# Reading a nanobody's interface with an Hpt domain protein

The target is an Hpt domain-containing protein from Spirochaetia, or one domain of it: MVPRALPSSSSMKVEISKDLEDLIPGYLDGIRKTVNDYKDFLSRDDWENLRVHGHRMKGSGGGYGFHFLTEKGKQIEDAAKEKDGDSIKAAITELDEYLGTLEIEFVDSEDW

The starting binder is a nanobody: QLQLQESGPGLVKPSETLSLTCTVSGGSVSSRVYFWGWIRQPPGKGLEWIGHIHDSVTTKYNPSLENRVTISVDTSKNQFSLKLSSVTAADTAVYYCARVPVVRAGGEKLVYRGQGTLVTVSS

The predicted pose of the binder on its target:
Amino acid sequence: MVPRALPSSSSMKVEISKDLEDLIPGYLDGIRKTVNDYKDFLSRDDWENLRVHGHRMKGSGGGYGFHFLTEKGKQIEDAAKEKDGDSIKAAITELDEYLGTLEIEFVDSEDW
Amino acid sequence: QLQLQESGPGLVKPSETLSLTCTVSGGSVSSRVYFWGWIRQPPGKGLEWIGHIHDSVTTKYNPSLENRVTISVDTSKNQFSLKLSSVTAADTAVYYCARVPVVRAGGEKLVYRGQGTLVTVSS
């Protein structure tokens, strides 16, 4: 099965309601901190914290519909159960690229 | 498959409260991935956003209506509701419930609407 395409350097564009403009940057900053925590946990072979925080990202990614975060959280959780450091390292790399290329356009509450 | 179905009285007396319910099937009204909202179309006019609810509790309303509008969720019935108080003939419209993604990739605006229900305010 072909995995989902990684974000390219040209950007991943998403639209989010301006109603959430005050919340989304803080949410994403929390996600960036979590990704940095993954690097530390992996460097120490802390499989339990990788599992726990991967599980949280799986749930937190669903909080607003950033589906890529949900998928990577699940990948890290499952890989931690198997002590598969290579899969976790790959997920961390993909998360960094995604977050670095994410472009958000805040749009008015919409024409429905 | 997702379905949204409006229900409620088709006739409301002036000064009373218009009350509609949207029953969601094929999805969960408690999902935080979506806004759950109400729009209306008065006869011969364009669509007007009424408001929406996110995460079962966080509401946003059209400023022109906000003093009269309440949107709420009943998770046990997988429903969300609209109450519009103190109605007049100007509130006669086709009312639609709708689901809108919070995050929209690729600029797509995928709004799913119910069939709509006519509510007439008779004076």

The site includes a target strand (K13 to S17), nearby D19 and L20, a loop (G63 to F66) and the terminal W112. All structures and binding effects here are computed, not measured. Numbering runs sequentially along each chain, without an antibody scheme. Each variant is built on the running best, and its swaps are dropped unless they improve on it.

## CDR1 and the CDR3 glycines

Is this binder improved by R32Y+G106R? It appears not; predicted binding worsens. Beforehand, binder R32 hydrogen-bonds to the backbone of target G63, and binder G106 pairs backbones with target K13. The variant cannot be placed reliably, and neither swap can be blamed alone.

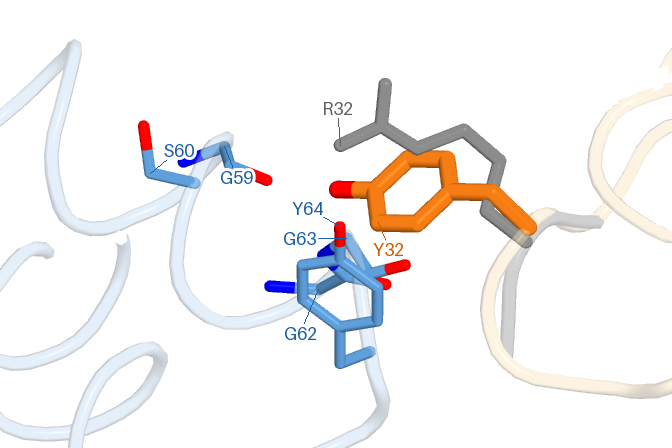
R32Y laid onto the earlier pose near target G62, G63 and Y64, with the old side chain gray, the new orange and target residues blue. These views use one predicted model apiece and draw its polar contacts as dashes; the description keeps to bonds found in a majority of the models.

Does the G107K variant bind more tightly or more loosely than the running best? More loosely, by prediction. The glycine only grazes target E15, and the variant has no dependable pose. The loop may need glycine's backbone freedom.

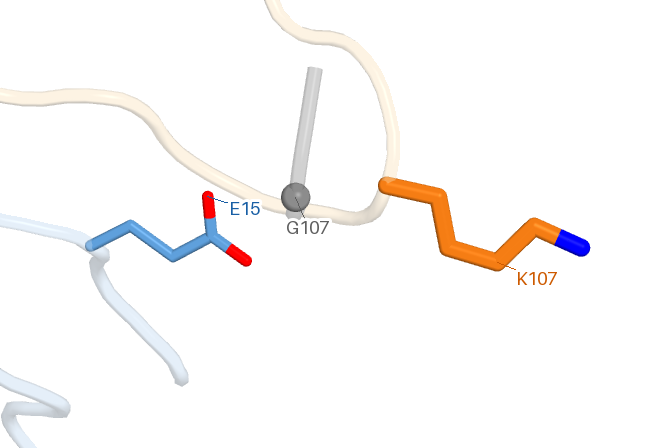
G107K beside target E15.

If R32K were made, would binding suffer? No, it is expected to hold steady. Lysine loses the hydrogen bond to target G63 but still rests against it, suggesting that this bond contributes little. The start remains the running best.

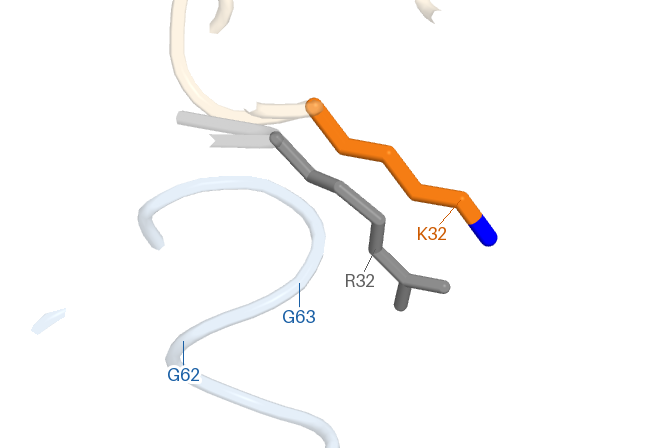
R32K beside target G62 and G63.

## The surface around target L20

Is the binder improved by D55N+T58R? It appears so, by a large predicted margin, and both swaps carry forward. Neither old residue holds a lasting target contact, nor does N55. Binder R58, however, hydrogen-bonds to the backbone of target D19, forms a salt bridge with D22 and lies against L23. Binder H54 also gains target L20, while binder K60 loses its salt bridge to target D19. Arginine's reach and charge plausibly explain the gain, though no variant isolates it.

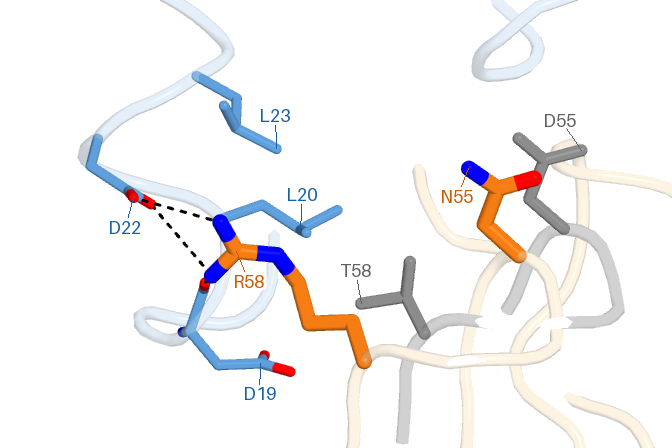
D55N+T58R with target D19, L20, D22 and L23.

Does H54D tighten or loosen binding? It loosens predicted binding greatly. The histidine sits against target L20 and Y64, whereas the aspartate variant has no trustworthy pose. Burying a charge beside these hydrophobic side chains is probably costly.

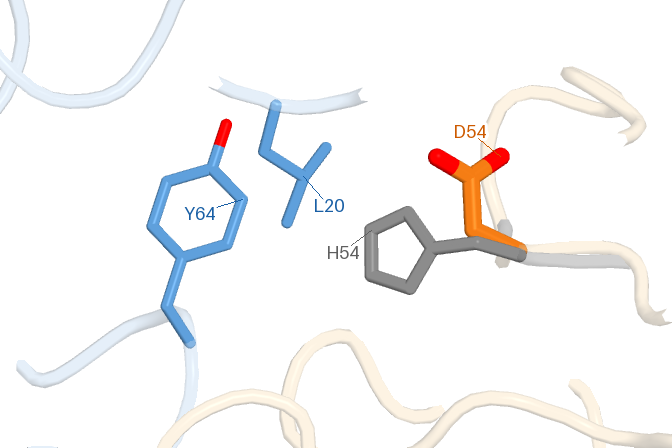
H54D with target L20 and Y64.

Would binding suffer with F35H? No, it should hold steady, by prediction. Histidine keeps phenylalanine's contacts with target S17 and L20 and adds W112, while binder K60 gains a salt bridge to target D108. Either ring seems to serve, and F35 stays.

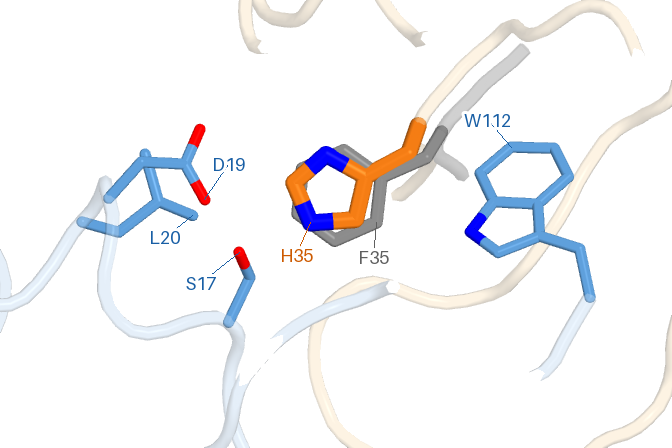
F35H among target S17, D19, L20 and W112.

Does V102L+A105I improve the binder? It appears not; modelled binding is far worse. Binder V102 nestles against target L20 and Y64, while binder A105 skims target K13 and V14. Added bulk may crowd either spot, but the variant's placement is too uncertain to tell.

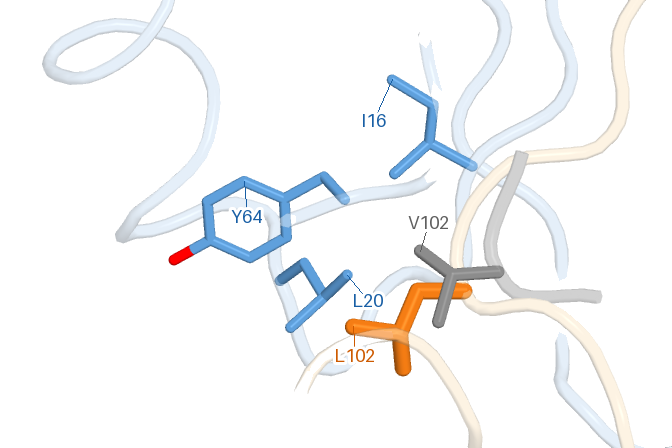
V102L with target I16, L20 and Y64.

## The target's glycine-rich loop and neighboring strand

Does the V33A variant bind more tightly or more loosely? More tightly, by prediction, and it becomes the running best. Valine leans on target G62, Y64 and G65; alanine instead makes a backbone-to-backbone hydrogen bond with G63. The smaller side chain may let the main chains approach. Target W112 also gains contact with binder F35 and a hydrogen bond from binder R113 to its backbone, while binder W49 leaves target E110.

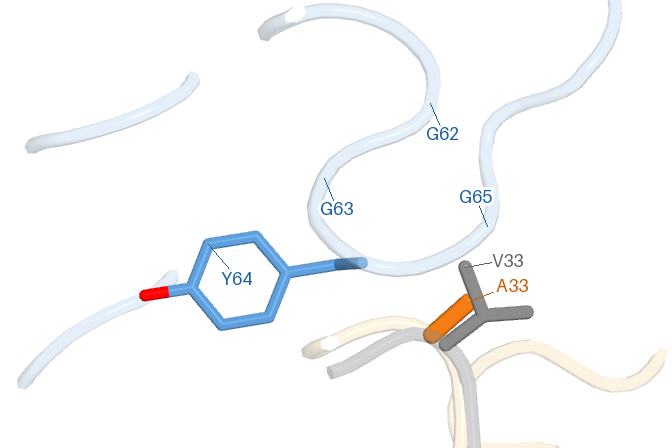
V33A beside target G62, G63, Y64 and G65.

If R104M were made, would binding suffer? Yes, it is predicted to. Methionine preserves the backbone hydrogen bond with target E15 but replaces arginine's salt bridge with simple packing, so the charge probably matters. Binder R113 also loses its bond to target W112.

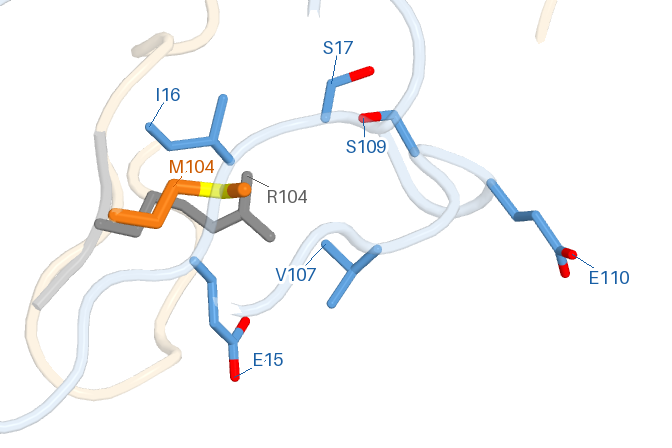
R104M near target E15, I16 and S17.

Is the binder improved by R32H+V103M? It appears not; computed binding worsens. Binder H32 settles against target G63, which R32 by now only brushes. Binder M103 keeps valine's contacts with target V14, I16, G65 and F66 but loses Y64. Methionine may fit this pocket less well, though the swaps' effects cannot be separated.

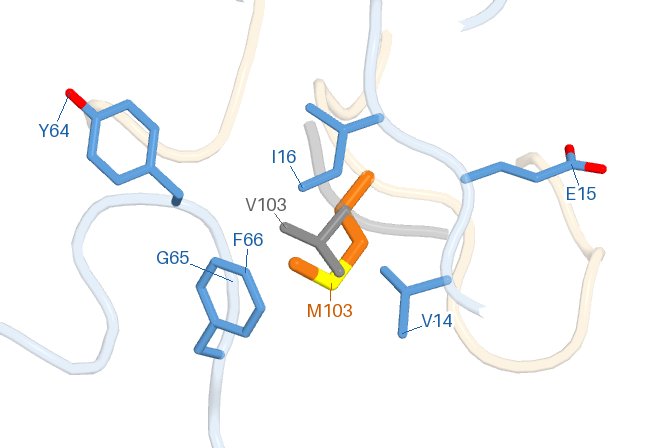
V103M among target V14, I16, Y64 and F66.

Is binding tighter or looser with R58K+R104A? Far looser, in the prediction. Binder position 58 lets go of target D19, D22 and L23, and position 104 of target E15. Lysine keeps the charge without reproducing arginine's contacts, but each swap's share of the loss is unknown.

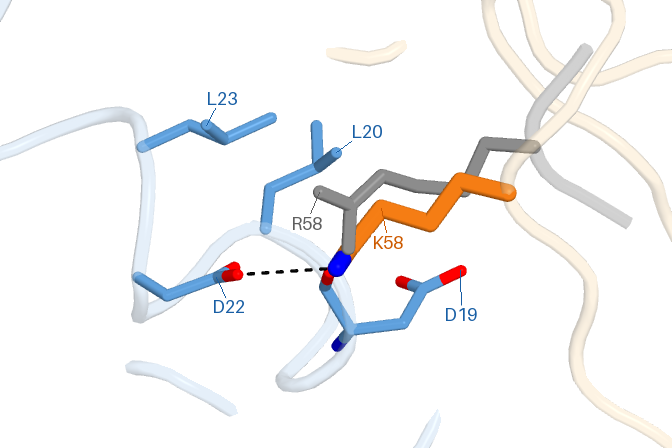
R58K with target D19, D22 and L23.

Would V103S hurt binding? Yes, the expected loss is large. Of valine's pocket contacts, serine keeps only its packing against target I16, adding a hydrogen bond to the Y64 backbone. That seems poor compensation for lost hydrophobic burial. Binder F35, H52 and R113 also disengage from target W112.

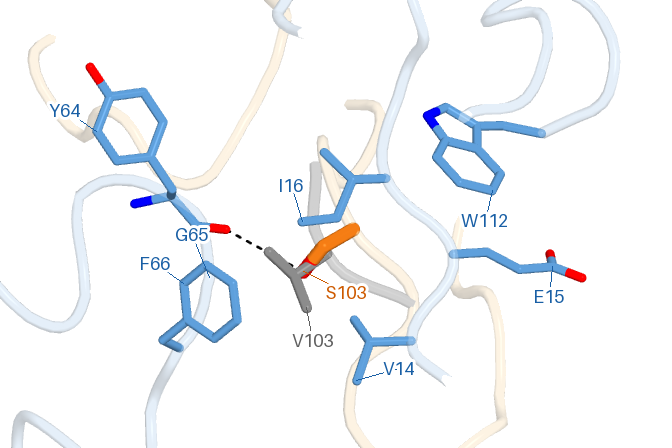
V103S with target V14, I16, Y64, F66 and W112.

## Around target W112

Does H52I improve the binder? It appears not; predicted binding falls sharply. Isoleucine still meets target W112 but cannot make histidine's hydrogen bond to target D19, a likely cause. Binder F35, A98 and R113 lose their hold on that tryptophan too.

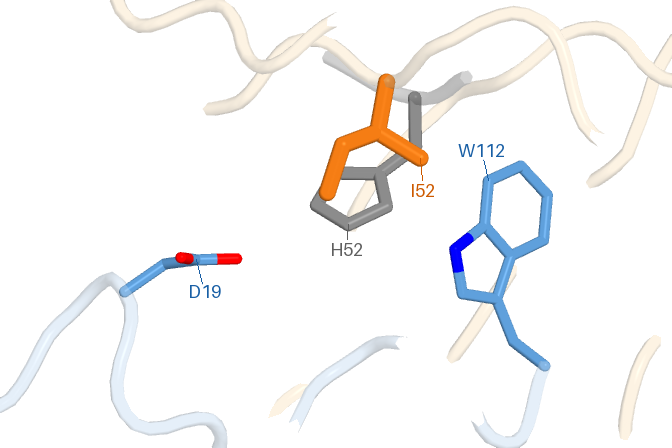
H52I with target D19 and W112.

Does the G37I variant hold the target more tightly or more loosely? More loosely, as modelled. Glycine lies just within reach of target W112. Isoleucine makes no lasting contact, and binder W49, H52 and A98 all lose the tryptophan, suggesting that glycine leaves room for it.

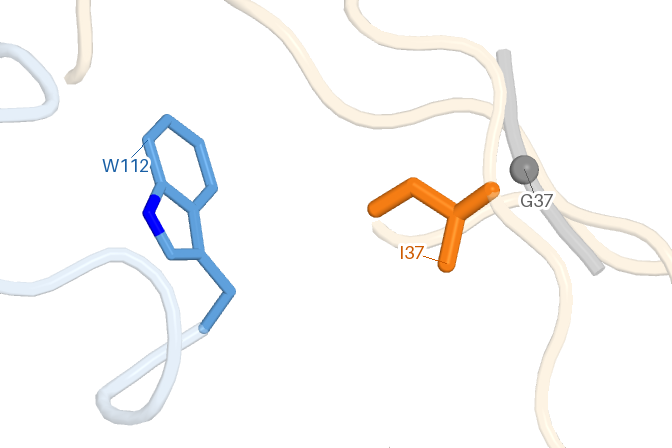
G37I near target W112.

## Across CDR2 and CDR3

If A105V were made, would binding suffer? Yes, predicted binding weakens. Both residues only skim target K13 and V14. Binder W49 gains target E110 and binder R113 loses target W112, but the contacts offer no clear explanation.

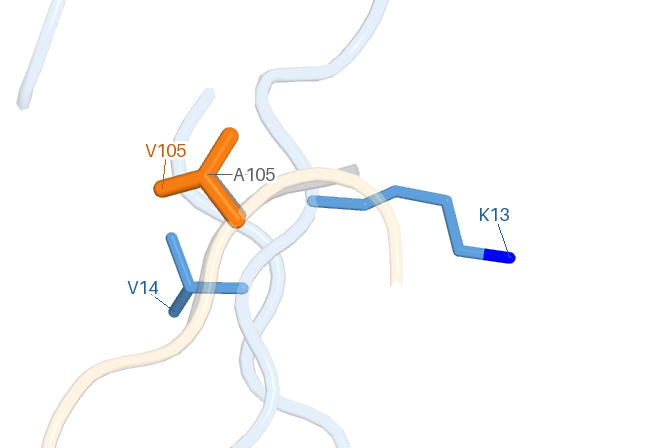
A105V beside target K13 and V14.

Is the binder improved by H54R? It appears not; modelled binding worsens. Histidine's packing against target L20 and Y64 gives way to glancing contact with these and L23. Hydrogen bonds from binder A33 to target G63 and binder H52 to target D19 also vanish, though binder G106 gains one to target K13. As with aspartate, a charged side chain seems ill-suited here.

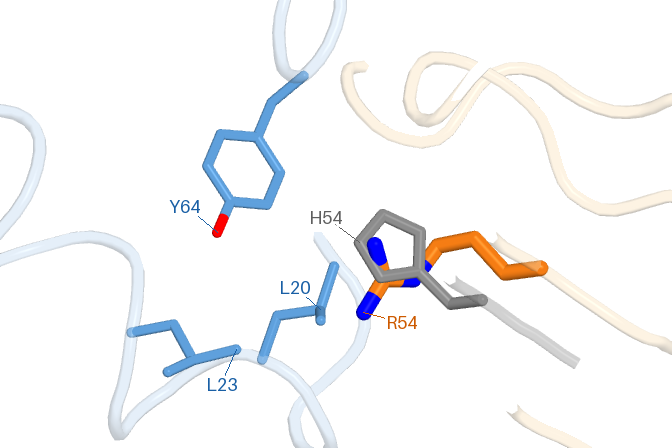
H54R with target L20, L23 and Y64.

Does R58F+V100I tighten or loosen binding? It is predicted to loosen it greatly. Binder I100 touches target W112 as valine does, although binder A98 and R113 lose it. Phenylalanine keeps none of arginine's contacts with target D19, D22 and L23, making it the likelier, though unproven, cause.

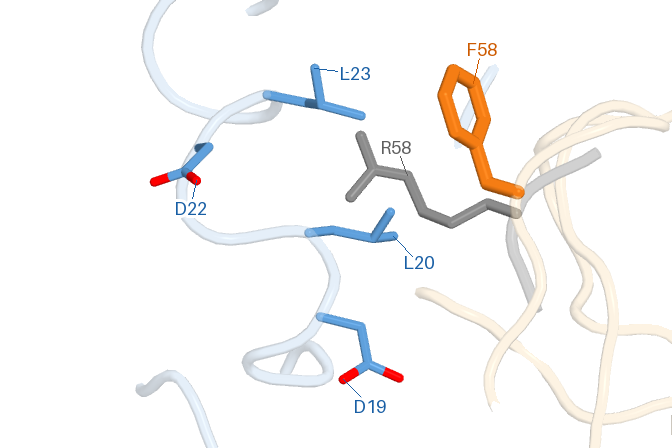
R58F with target D19, D22 and L23.

Would binding suffer with K60N+V102I? Yes, severely, by prediction. Binder position 60 still meets target D19, and position 102 still meets target L20 and Y64. Binder A33 loses its backbone bond to target G63, but the contacts do not readily explain so large a drop.

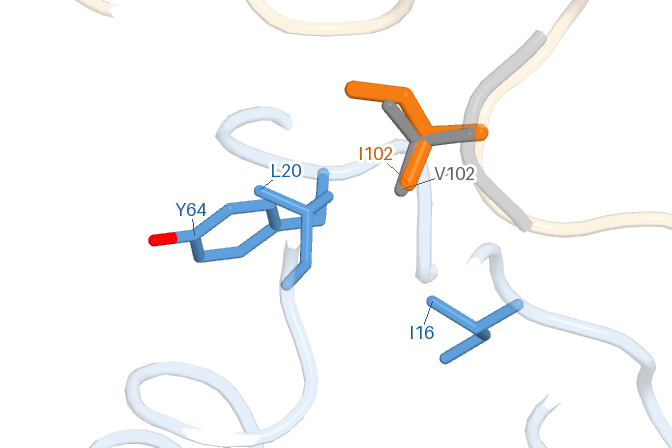
V102I with target I16, L20 and Y64.

## The whole interface

The best design carries V33A+D55N+T58R and is predicted to bind far better than the start, with moderate confidence in its modelled interface: QLQLQESGPGLVKPSETLSLTCTVSGGSVSSRAYFWGWIRQPPGKGLEWIGHIHNSVRTKYNPSLENRVTISVDTSKNQFSLKLSSVTAADTAVYYCARVPVVRAGGEKLVYRGQGTLVTVSS

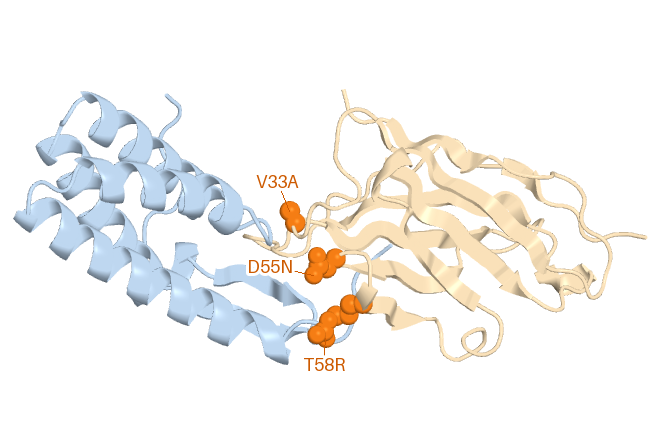
The final complex, with the target pale blue, the binder pale orange and the side chains of V33A+D55N+T58R as orange spheres.

The predictions favor polar partners for the target's acidic residues: binder R58 for target D19 and D22, binder R104 for target E15, and a hydrogen-bonding H52 for target D19. On the hydrophobic patch around target I16, L20 and Y64, they favor compact valines at binder 103 and probably 102, histidine at 54 and a ring at 35.

Small binder residues are favored where space seems tight: A33 by the target's glycine-rich loop, G37 by its terminal tryptophan, and A105 and G107 by its strand. The predictions argue against enlarging these, putting a charge at binder 54 or serine at 103, or giving up the arginines at 58 and 104.